# Editing a minibinder against FliN

The target is the flagellar motor switch protein FliN from Spirochaetales, possibly a single domain of it.

Target sequence: MKLDAVKDVTVPVTVVLGENRIRIEDLHRMGEGSIVELTSIAGEPVELYASGEKVAEGEVVIIDENFGLRITKLSDEGGRYAGIPRLL

Starting binder: SPLALEIEAGRRRAAPNSSDDEAFRIRRITFEQPSPDTAVLEAEYNNGSRLRFTVTDGLLRVTLDIAPSS

Modelled complex:
């Protein structure tokens, strides 16, 4: 029925990449090509959220001018991780 | 299909001629300031992903919303 109809569900995912300190006026000047340093980036666990819930932690990695996420810890067992996309 | 993400973390600048020219590009950048202490800049990529920069009281938090592929 409704539960059985979910076969191509994709889950929107939010990754918290990092933080820093910045003025709003500096943010307003940003555009394509801007570079921002983050204090919580590669080598530190980042949190992966799906539908507002934390589902995993991982490491941001850089691969050929792109970044990816290596999952290092899952938030739960028992199938909640079904449907978490592999980011690569 | 794998998701392609691009972010500059201040360590390395991307060369302009990666493969997958059509993989993702910034479609639009918007800026909003809902209050004197809060502002949001959001870059929407052509694959639907959104890179959001939120500043609240001088604290920047950067999040990436990864678009599901259809």
């Amino acid at each position: 029925m409704k539960l059985d109809a979910v076969k191509d569900v994709t889950v929107p995912v939010t990754v918290v990449l990092g933080e820093n300190r910045i003025r709003i006026e500096d943010l307003h000047r940003m555009g394509e090509g801007s570079i921002v340093e983050l204090t919580s980036i590669a080598g530190e666990p980042v949190e992966l959220y799906a539908s507002g819930e934390k589902v995993a932690e991982g490491e941001v990695v850089i691969i050929d001018e792109n970044f990816g996420l290596r999952i290092t810890k899952l938030s739960d067992e028992g199938g909640r991780y079904a449907g978490i996309p592999r980011l690569l | 299909s794998p998701l392609a993400l691009e972010i500059e973390a201040g360590r390395r600048r991307a060369a302009p001629n990666s493969s997958d020219d059509e993989a993702f590009r910034i479609r639009r950048i918007t800026f909003e300031q809902p209050s004197p202490d809060t502002a949001v800049l959001e870059a929407e990529y052509n694959n639907g992903s959104r890179l959001r920069f939120t500043v609240t009281d001088g604290l920047l938090r950067v999040t990436l919303d990864i678009a599901p592929s259809s």

Every structure here, and every gain, loss or tie, is a computed estimate rather than a measurement.

## Round 1: Pro2→Leu + Asp57→Leu

Q: Binder Pro2 and Asp57 sit in loops, neither in steady contact with the target. Does binding survive turning both into leucine?

A: Yes, and it is predicted to improve, so both edits carry forward. Leu2 still has no steady partner, while Leu57 grazes target Arg21 and binder Leu59 now rests against that arginine. These modest contacts do not reveal which edit helps.

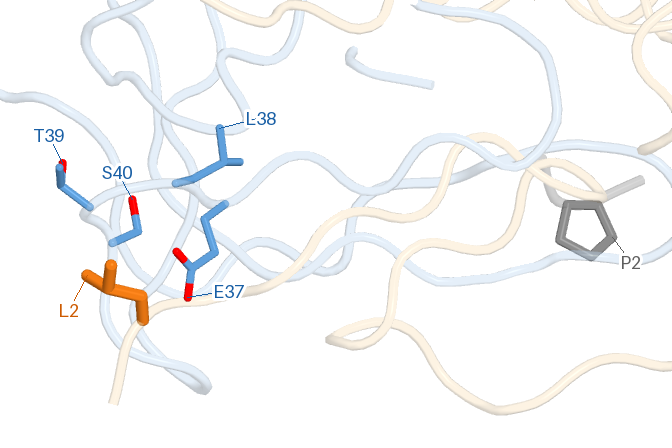
Pro2→Leu near target Glu37 to Ser40, with the old side chain gray, the new one orange and the target blue. Only one of the repeated predictions is pictured each time, with dashes for its possible hydrogen bonds; the text counts only contacts that most of the models share.

## Round 2: Arg25→Lys + Phe31→Leu

Q: Binder Arg25 has no steady partner, and Phe31 lies against target helix residues Leu27 and His28. Does this pair of edits compromise recognition?

A: No, predicted recognition is about the same, and the best design so far stands. Leu31 keeps both partners, suggesting that an aromatic ring is dispensable here.

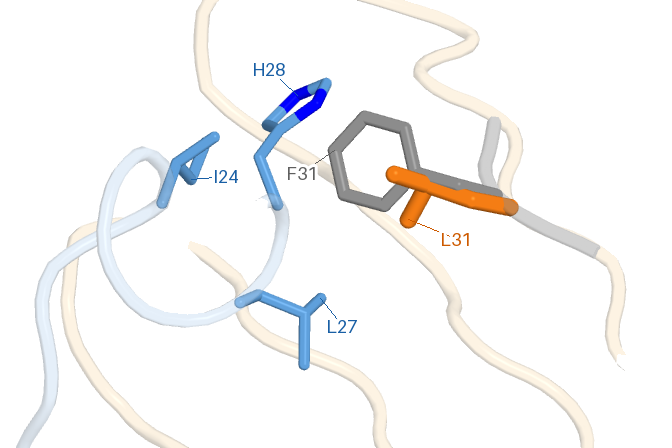
Phe31→Leu beside target Ile24, Leu27 and His28.

## Round 3: Ala15→Met + Phe53→Thr

Q: Binder Ala15 makes no steady contact, while strand residue Phe53 covers target Leu27, Met30 and Val36. Would these edits make binding worse or better?

A: Far worse, in the prediction. Met15 finds no partner, and Thr53 only brushes Leu27. A small polar side chain probably leaves this hydrophobic patch uncovered, though Met15 may contribute.

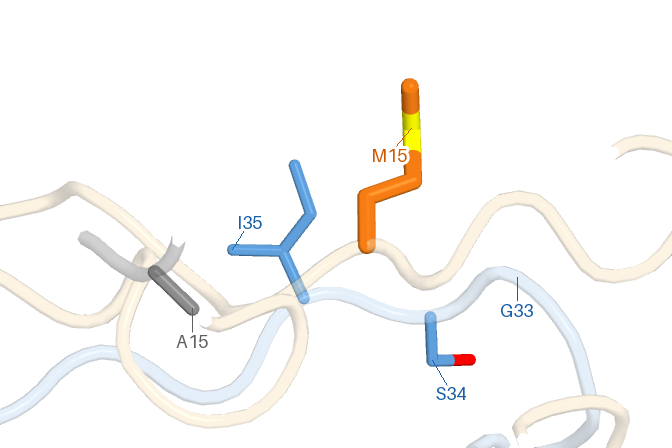
Ala15→Met near target Gly33, Ser34 and Ile35.

## Round 4: Gly10→Ser + Phe24→Leu

Q: Both binder positions are in loops, Gly10 without a steady partner and Phe24 nestled against target Ile62, Glu65, Asn66 and Phe67. Does binding survive intact?

A: No, it is predicted to weaken sharply. Leu24 no longer reaches Asn66, and binder Ala23 loses target Glu65. Leucine may fill the site less well than a flat ring, but Ser10 could also restrict a turn that needs glycine.

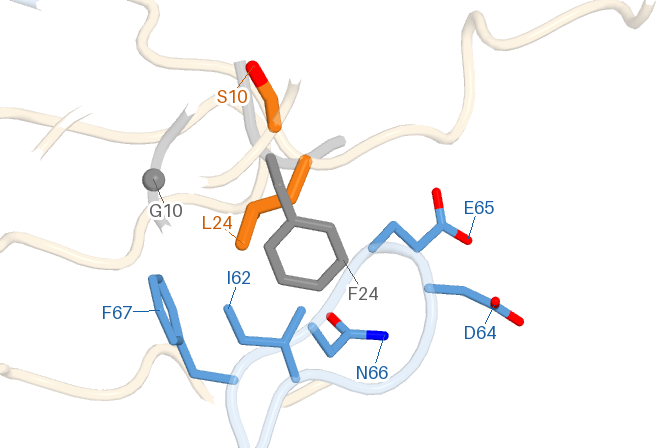
Phe24→Leu, made with Gly10→Ser, beside target Ile62 and Asp64 to Phe67.

## Round 5: Ala23→Leu + Leu57→Lys

Q: In the binder's loops, Ala23 touches target Glu65 and Leu57 grazes target Arg21. Do these edits compromise recognition?

A: Yes, modelled recognition suffers. Both new residues keep those partners, but binder Phe24 loses Glu65 and binder Leu59 loses Arg21. Extra bulk at 23 may displace its neighbour, and Lys57 brings positive charge near an arginine.

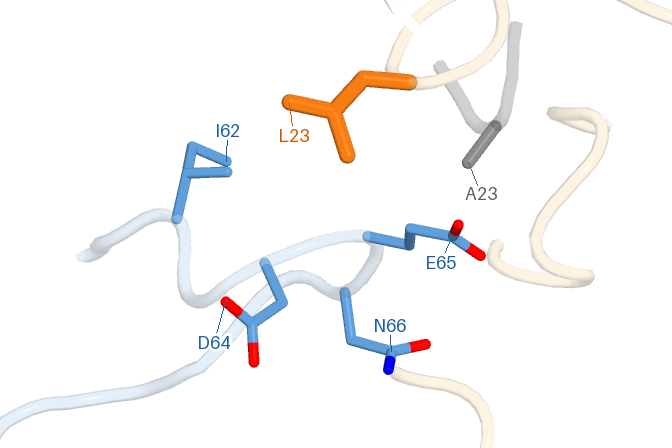
Ala23→Leu beside target Ile62, Asp64, Glu65 and Asn66.

## Round 6: Tyr45→Met + Val55→Phe

Q: On the binder's strands, Tyr45 meets target Phe67, and Val55 fits against target Ile22, Ile24 and Leu27. Would the edited binder fare worse or better?

A: Much worse, by the computation. Met45 keeps Phe67 and Phe55 adds target Arg23, yet binder Ile29, Ala39 and Leu41 each lose a contact. The larger ring may wedge the sheet away from the target helix, although losing tyrosine could also matter.

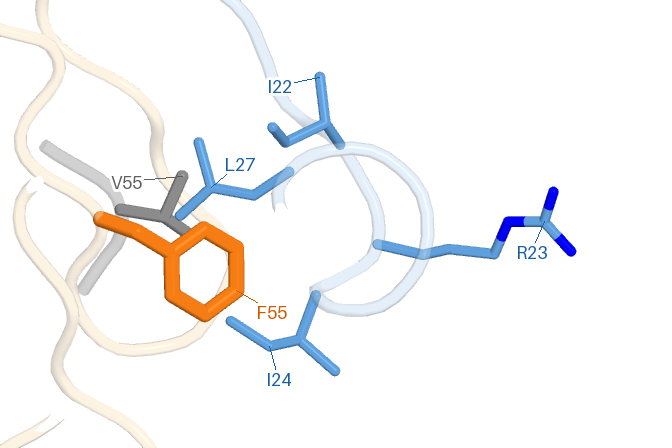
Val55→Phe against target Ile22, Arg23, Ile24 and Leu27.

## Round 7: Ile7→Arg + Ala15→Ser

Q: Binder strand residue Ile7 just reaches target Ser34, and Ala15 has no steady partner. Does binding come through these edits intact?

A: No, predicted binding falls steeply. Arg7 forms a salt bridge with target Glu32, but the pose shifts, and binder Ile29 loses that glutamate. The new charge pair apparently cannot offset the rearrangement.

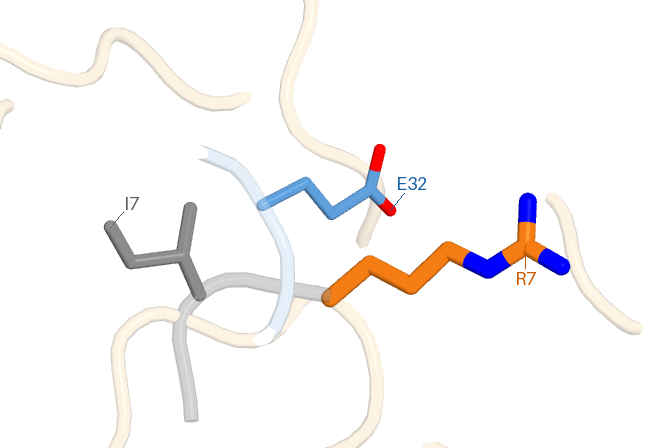
Ile7→Arg with target Glu32.

## Round 8: Pro16→Arg + Phe24→Trp

Q: Binder Pro16 has no steady contact, while Phe24 occupies the site around target Ile62 and Phe67. Do these larger side chains compromise recognition?

A: Yes, severely, in the model. The pose shifts, neither new residue holds a contact, and binder Tyr45 and Asn47 lose target Phe67 and Glu65 respectively. Together with round 4, this suggests a site sized for phenylalanine, though neither round changes it alone.

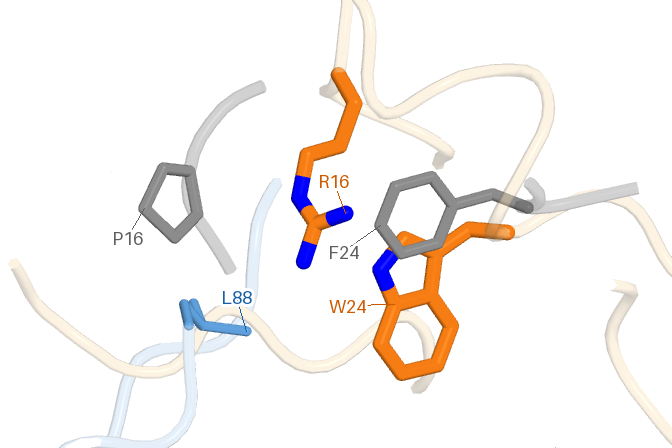
Phe24→Trp + Pro16→Arg, shown with target Leu88.

## Round 9: Ala15→Val + Thr63→Glu

Q: Binder Ala15 still lacks a partner, and strand residue Thr63 lies across target Thr14 and Val16. Would this pair make binding worse or better?

A: Better, as predicted, and both edits carry forward. Glu63 keeps only Thr14, but Val15 meets target Gly33 and Ile35. Binder Pro16 gains a backbone hydrogen bond to Gly33, and binder Arg11 reaches target Glu37 and Thr39. Valine favors strands more than the methionine or serine tried here, so it may help this segment lie along the target.

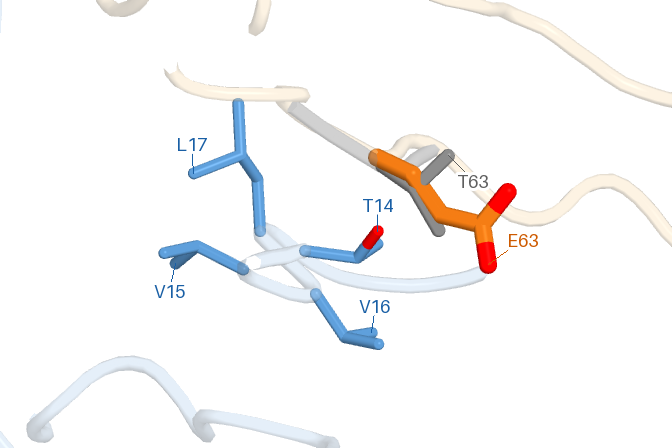
Thr63→Glu opposite target Thr14 to Leu17.

## Round 10: Pro16→Leu + Ile26→Pro

Q: Binder Pro16 bonds through its backbone to target Gly33, and loop residue Ile26 touches target Glu32. Does binding survive moving the proline?

A: No, it is expected to weaken. Leu16 touches target Gly31 and bonds to the Ser34 backbone, and Pro26 keeps Glu32. However, binder Tyr45 and Asn47 lose packing with target Phe67 and Asn66. A rigid proline may distort the loop leading away from position 26.

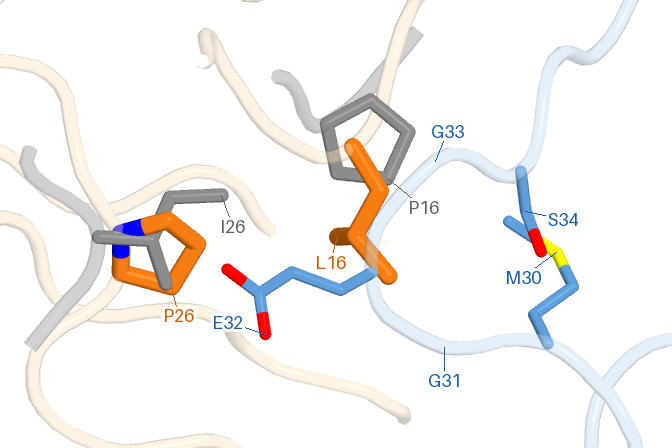
Pro16→Leu + Ile26→Pro beside target Met30 to Ser34.

## Round 11: Leu5→Phe + Arg13→Glu

Q: On the binder's early strands, Leu5 has no steady contact and Arg13 leans on target Ile35. Do these edits compromise recognition?

A: Yes, predicted recognition declines. Phe5 reaches target Leu17, Val36 and Leu38, but the pose shifts. Glu13 has no partner, and binder Gly10 and Arg11 lose target Ala42 and Glu37. The ring may compete for space, or Glu13 may be repelled by Glu37.

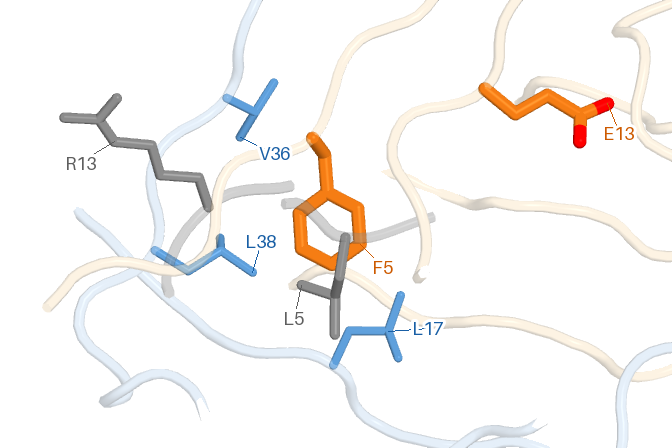
Leu5→Phe with target Leu17, Val36 and Leu38, in the variant also carrying Arg13→Glu.

## Round 12: Ser18→Asn + Ala23→His

Q: Binder loop residue Ser18 hydrogen-bonds to target Glu32, and Ala23 touches target Glu65. Would these edits leave binding worse or better?

A: Worse, according to the prediction. His23 adds a hydrogen bond to Glu65, but Asn18 loses Glu32 entirely. Serine's short hydroxyl probably suits that spot, and bulk at 23 may again be a cost.

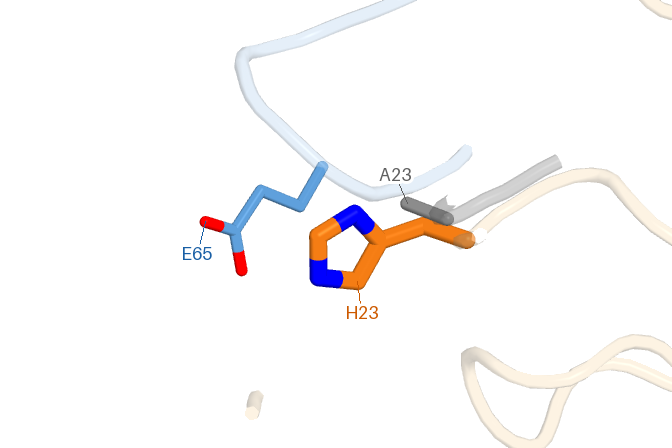
Ala23→His beside target Glu65.

## Round 13: Pro16→Ile + Val40→Thr

Q: Binder Pro16 has its backbone bond to target Gly33, and strand residue Val40 skims target Leu27. Does binding survive these edits?

A: Yes, and the prediction improves, making this the best design so far. Ile16 lies against target Gly31 and Glu32 and bonds to the backbones of both Gly33 and Ser34. Thr40 still only skims Leu27, while binder Leu2 and Leu5 reach target Val60. Unlike proline, isoleucine has a backbone NH to donate, which plausibly extends the strand pairing, though that alone was not enough in rounds 8 and 10.

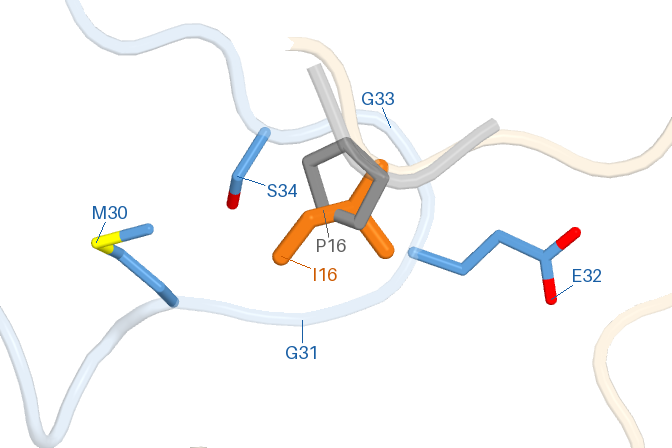
Pro16→Ile along target Met30 to Ser34.

## Round 14: Leu5→Ile + Arg12→Glu

Q: Binder Leu5 now touches target Leu17 and Val60. Strand residue Arg12 pairs with target Leu38 and Ser40, and also hydrogen-bonds to Ser40 and the backbones of target Leu17 and Glu44. Do these edits compromise recognition?

A: Yes, computed recognition drops. Ile5 loses Val60, and Glu12 keeps only the Leu38 backbone bond and a touch on Ser40. Glutamate probably fails because it cannot donate hydrogen bonds to carbonyls as arginine does.

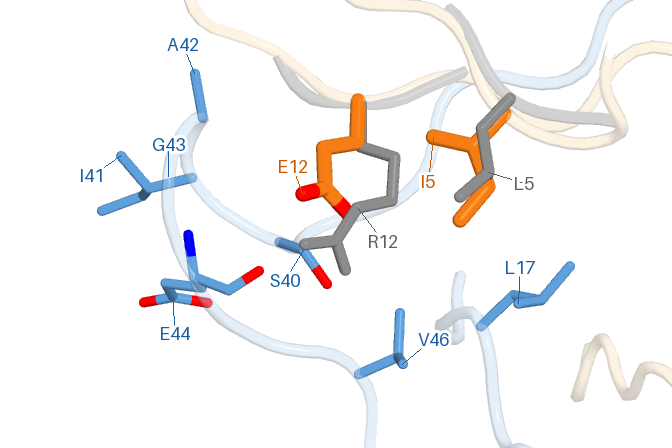
Arg12→Glu + Leu5→Ile near target Leu17, Ser40 to Glu44 and Val46.

## Round 15: Ile16→Leu + Ala39→Val

Q: Binder Ile16 runs along target Gly31 to Ser34, and strand residue Ala39 touches target Ile24. Would these edits make binding worse or better?

A: Neither, as modelled, so the edits are not kept. Leu16 loses Glu32 but retains the backbone bonds, and Val39 adds target Leu27 as binder Phe31 loses it. Leucine seems acceptable at 16, which points toward Pro26 as the trouble in round 10.

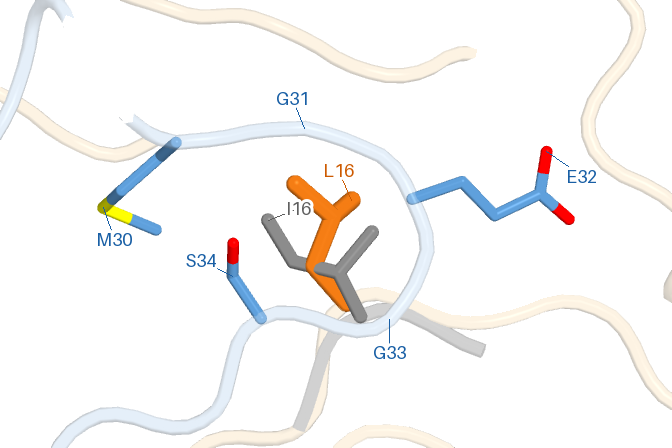
Ile16→Leu along target Met30 to Ser34.

## Round 16: Arg12→Leu + Asp20→Glu

Q: Binder Arg12 holds its network with target Leu17, Leu38, Ser40 and Glu44, while loop residue Asp20 has no steady partner. Does binding survive intact?

A: No, predicted binding weakens. Leu12 keeps only Leu38, and Glu20 finds nothing. The likely cost is leucine's inability to make side-chain hydrogen bonds.

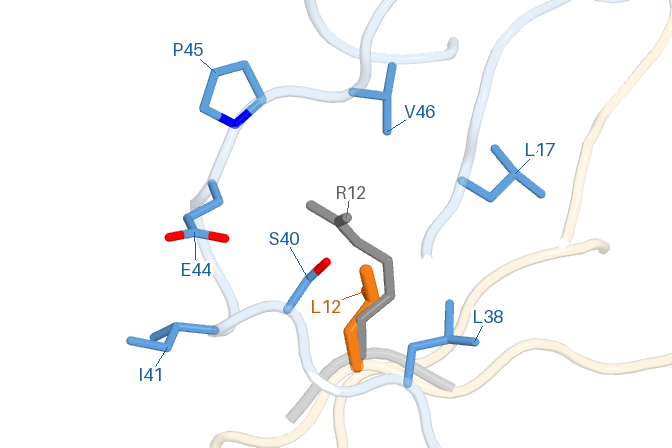
Arg12→Leu near target Leu17, Leu38, Ser40 and Glu44.

## Round 17: Arg12→Leu + Ser69→Ala

Q: The same edit at binder Arg12 now comes with one at Ser69, which brushes target Pro85 and Arg86. Is recognition compromised?

A: Yes, it is predicted to decline. Leu12 touches target Leu38 and Ser40 but lacks arginine's side-chain bonds, and Ala69 grazes target Thr10. Every replacement of Arg12 ranks lower, whatever accompanies it, which implicates the arginine.

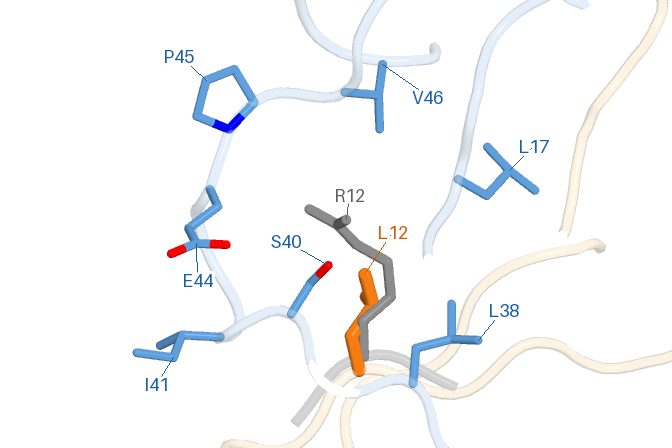
Arg12→Leu beside target Leu38, Ser40, Ile41 and Glu44.

## Round 18: Ser1→Gly + Leu5→Val

Q: Binder Ser1 has no steady contact, and Leu5 touches target Leu17 and Val60. Would trimming both make binding worse or better?

A: Neither, in the prediction, so the edits are not kept. Val5 only grazes Val60, and binder Leu2 loses target Val60 and Ile62, while binder Ala4 gains target Phe67. This packing appears negotiable, further implicating Arg12 in round 14.

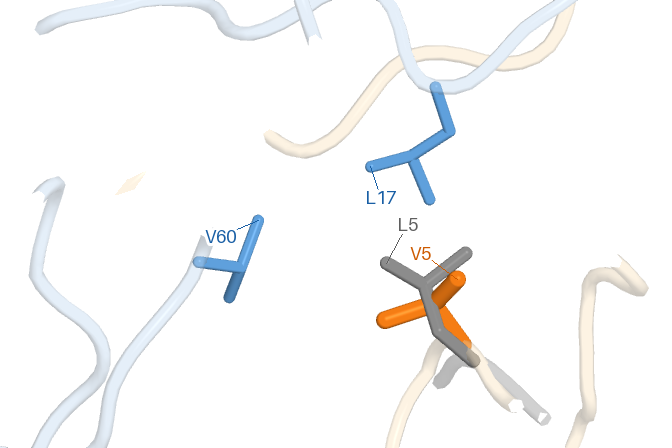
Leu5→Val near target Leu17 and Val60.

## What this target wants from a binder

The overall best design comes from round 13 and carries Pro2→Leu + Ala15→Val + Pro16→Ile + Val40→Thr + Asp57→Leu + Thr63→Glu. Its predicted binding is far better than the start's, with a confidently modelled interface.

Final binder: SLLALEIEAGRRRAVINSSDDEAFRIRRITFEQPSPDTATLEAEYNNGSRLRFTVTLGLLRVELDIAPSS

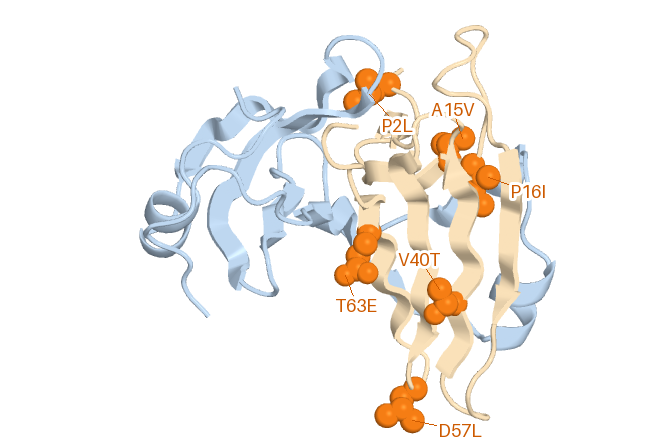
The final complex, target pale blue and binder pale orange, with side chains that differ from the start as orange spheres.

The predictions favor backbone pairing along two stretches: binder 58 to 66 with target Val13 to Ile22, and binder 10 to 16 with target Gly33 to Ala42. The second appears to benefit from valine at binder 15 and isoleucine or leucine at 16, with Arg12 supplying side-chain hydrogen bonds and Ser18 holding target Glu32.

They also favor well-fitted hydrophobic side chains: binder Phe53 over target Leu27 and Met30, a compact Val55 by target Ile22 and Ile24, and Phe24 by target Ile62 and Phe67. Binder positions 5 and 31 seem to tolerate smaller hydrophobic residues.

Since all edits come in pairs, the cautions are inferences. The predictions disfavor replacing binder Arg12, resizing Phe24, shrinking Phe53, adding bulk at 23 or 55, putting proline at 26, and gaining a new contact at the expense of the existing pose.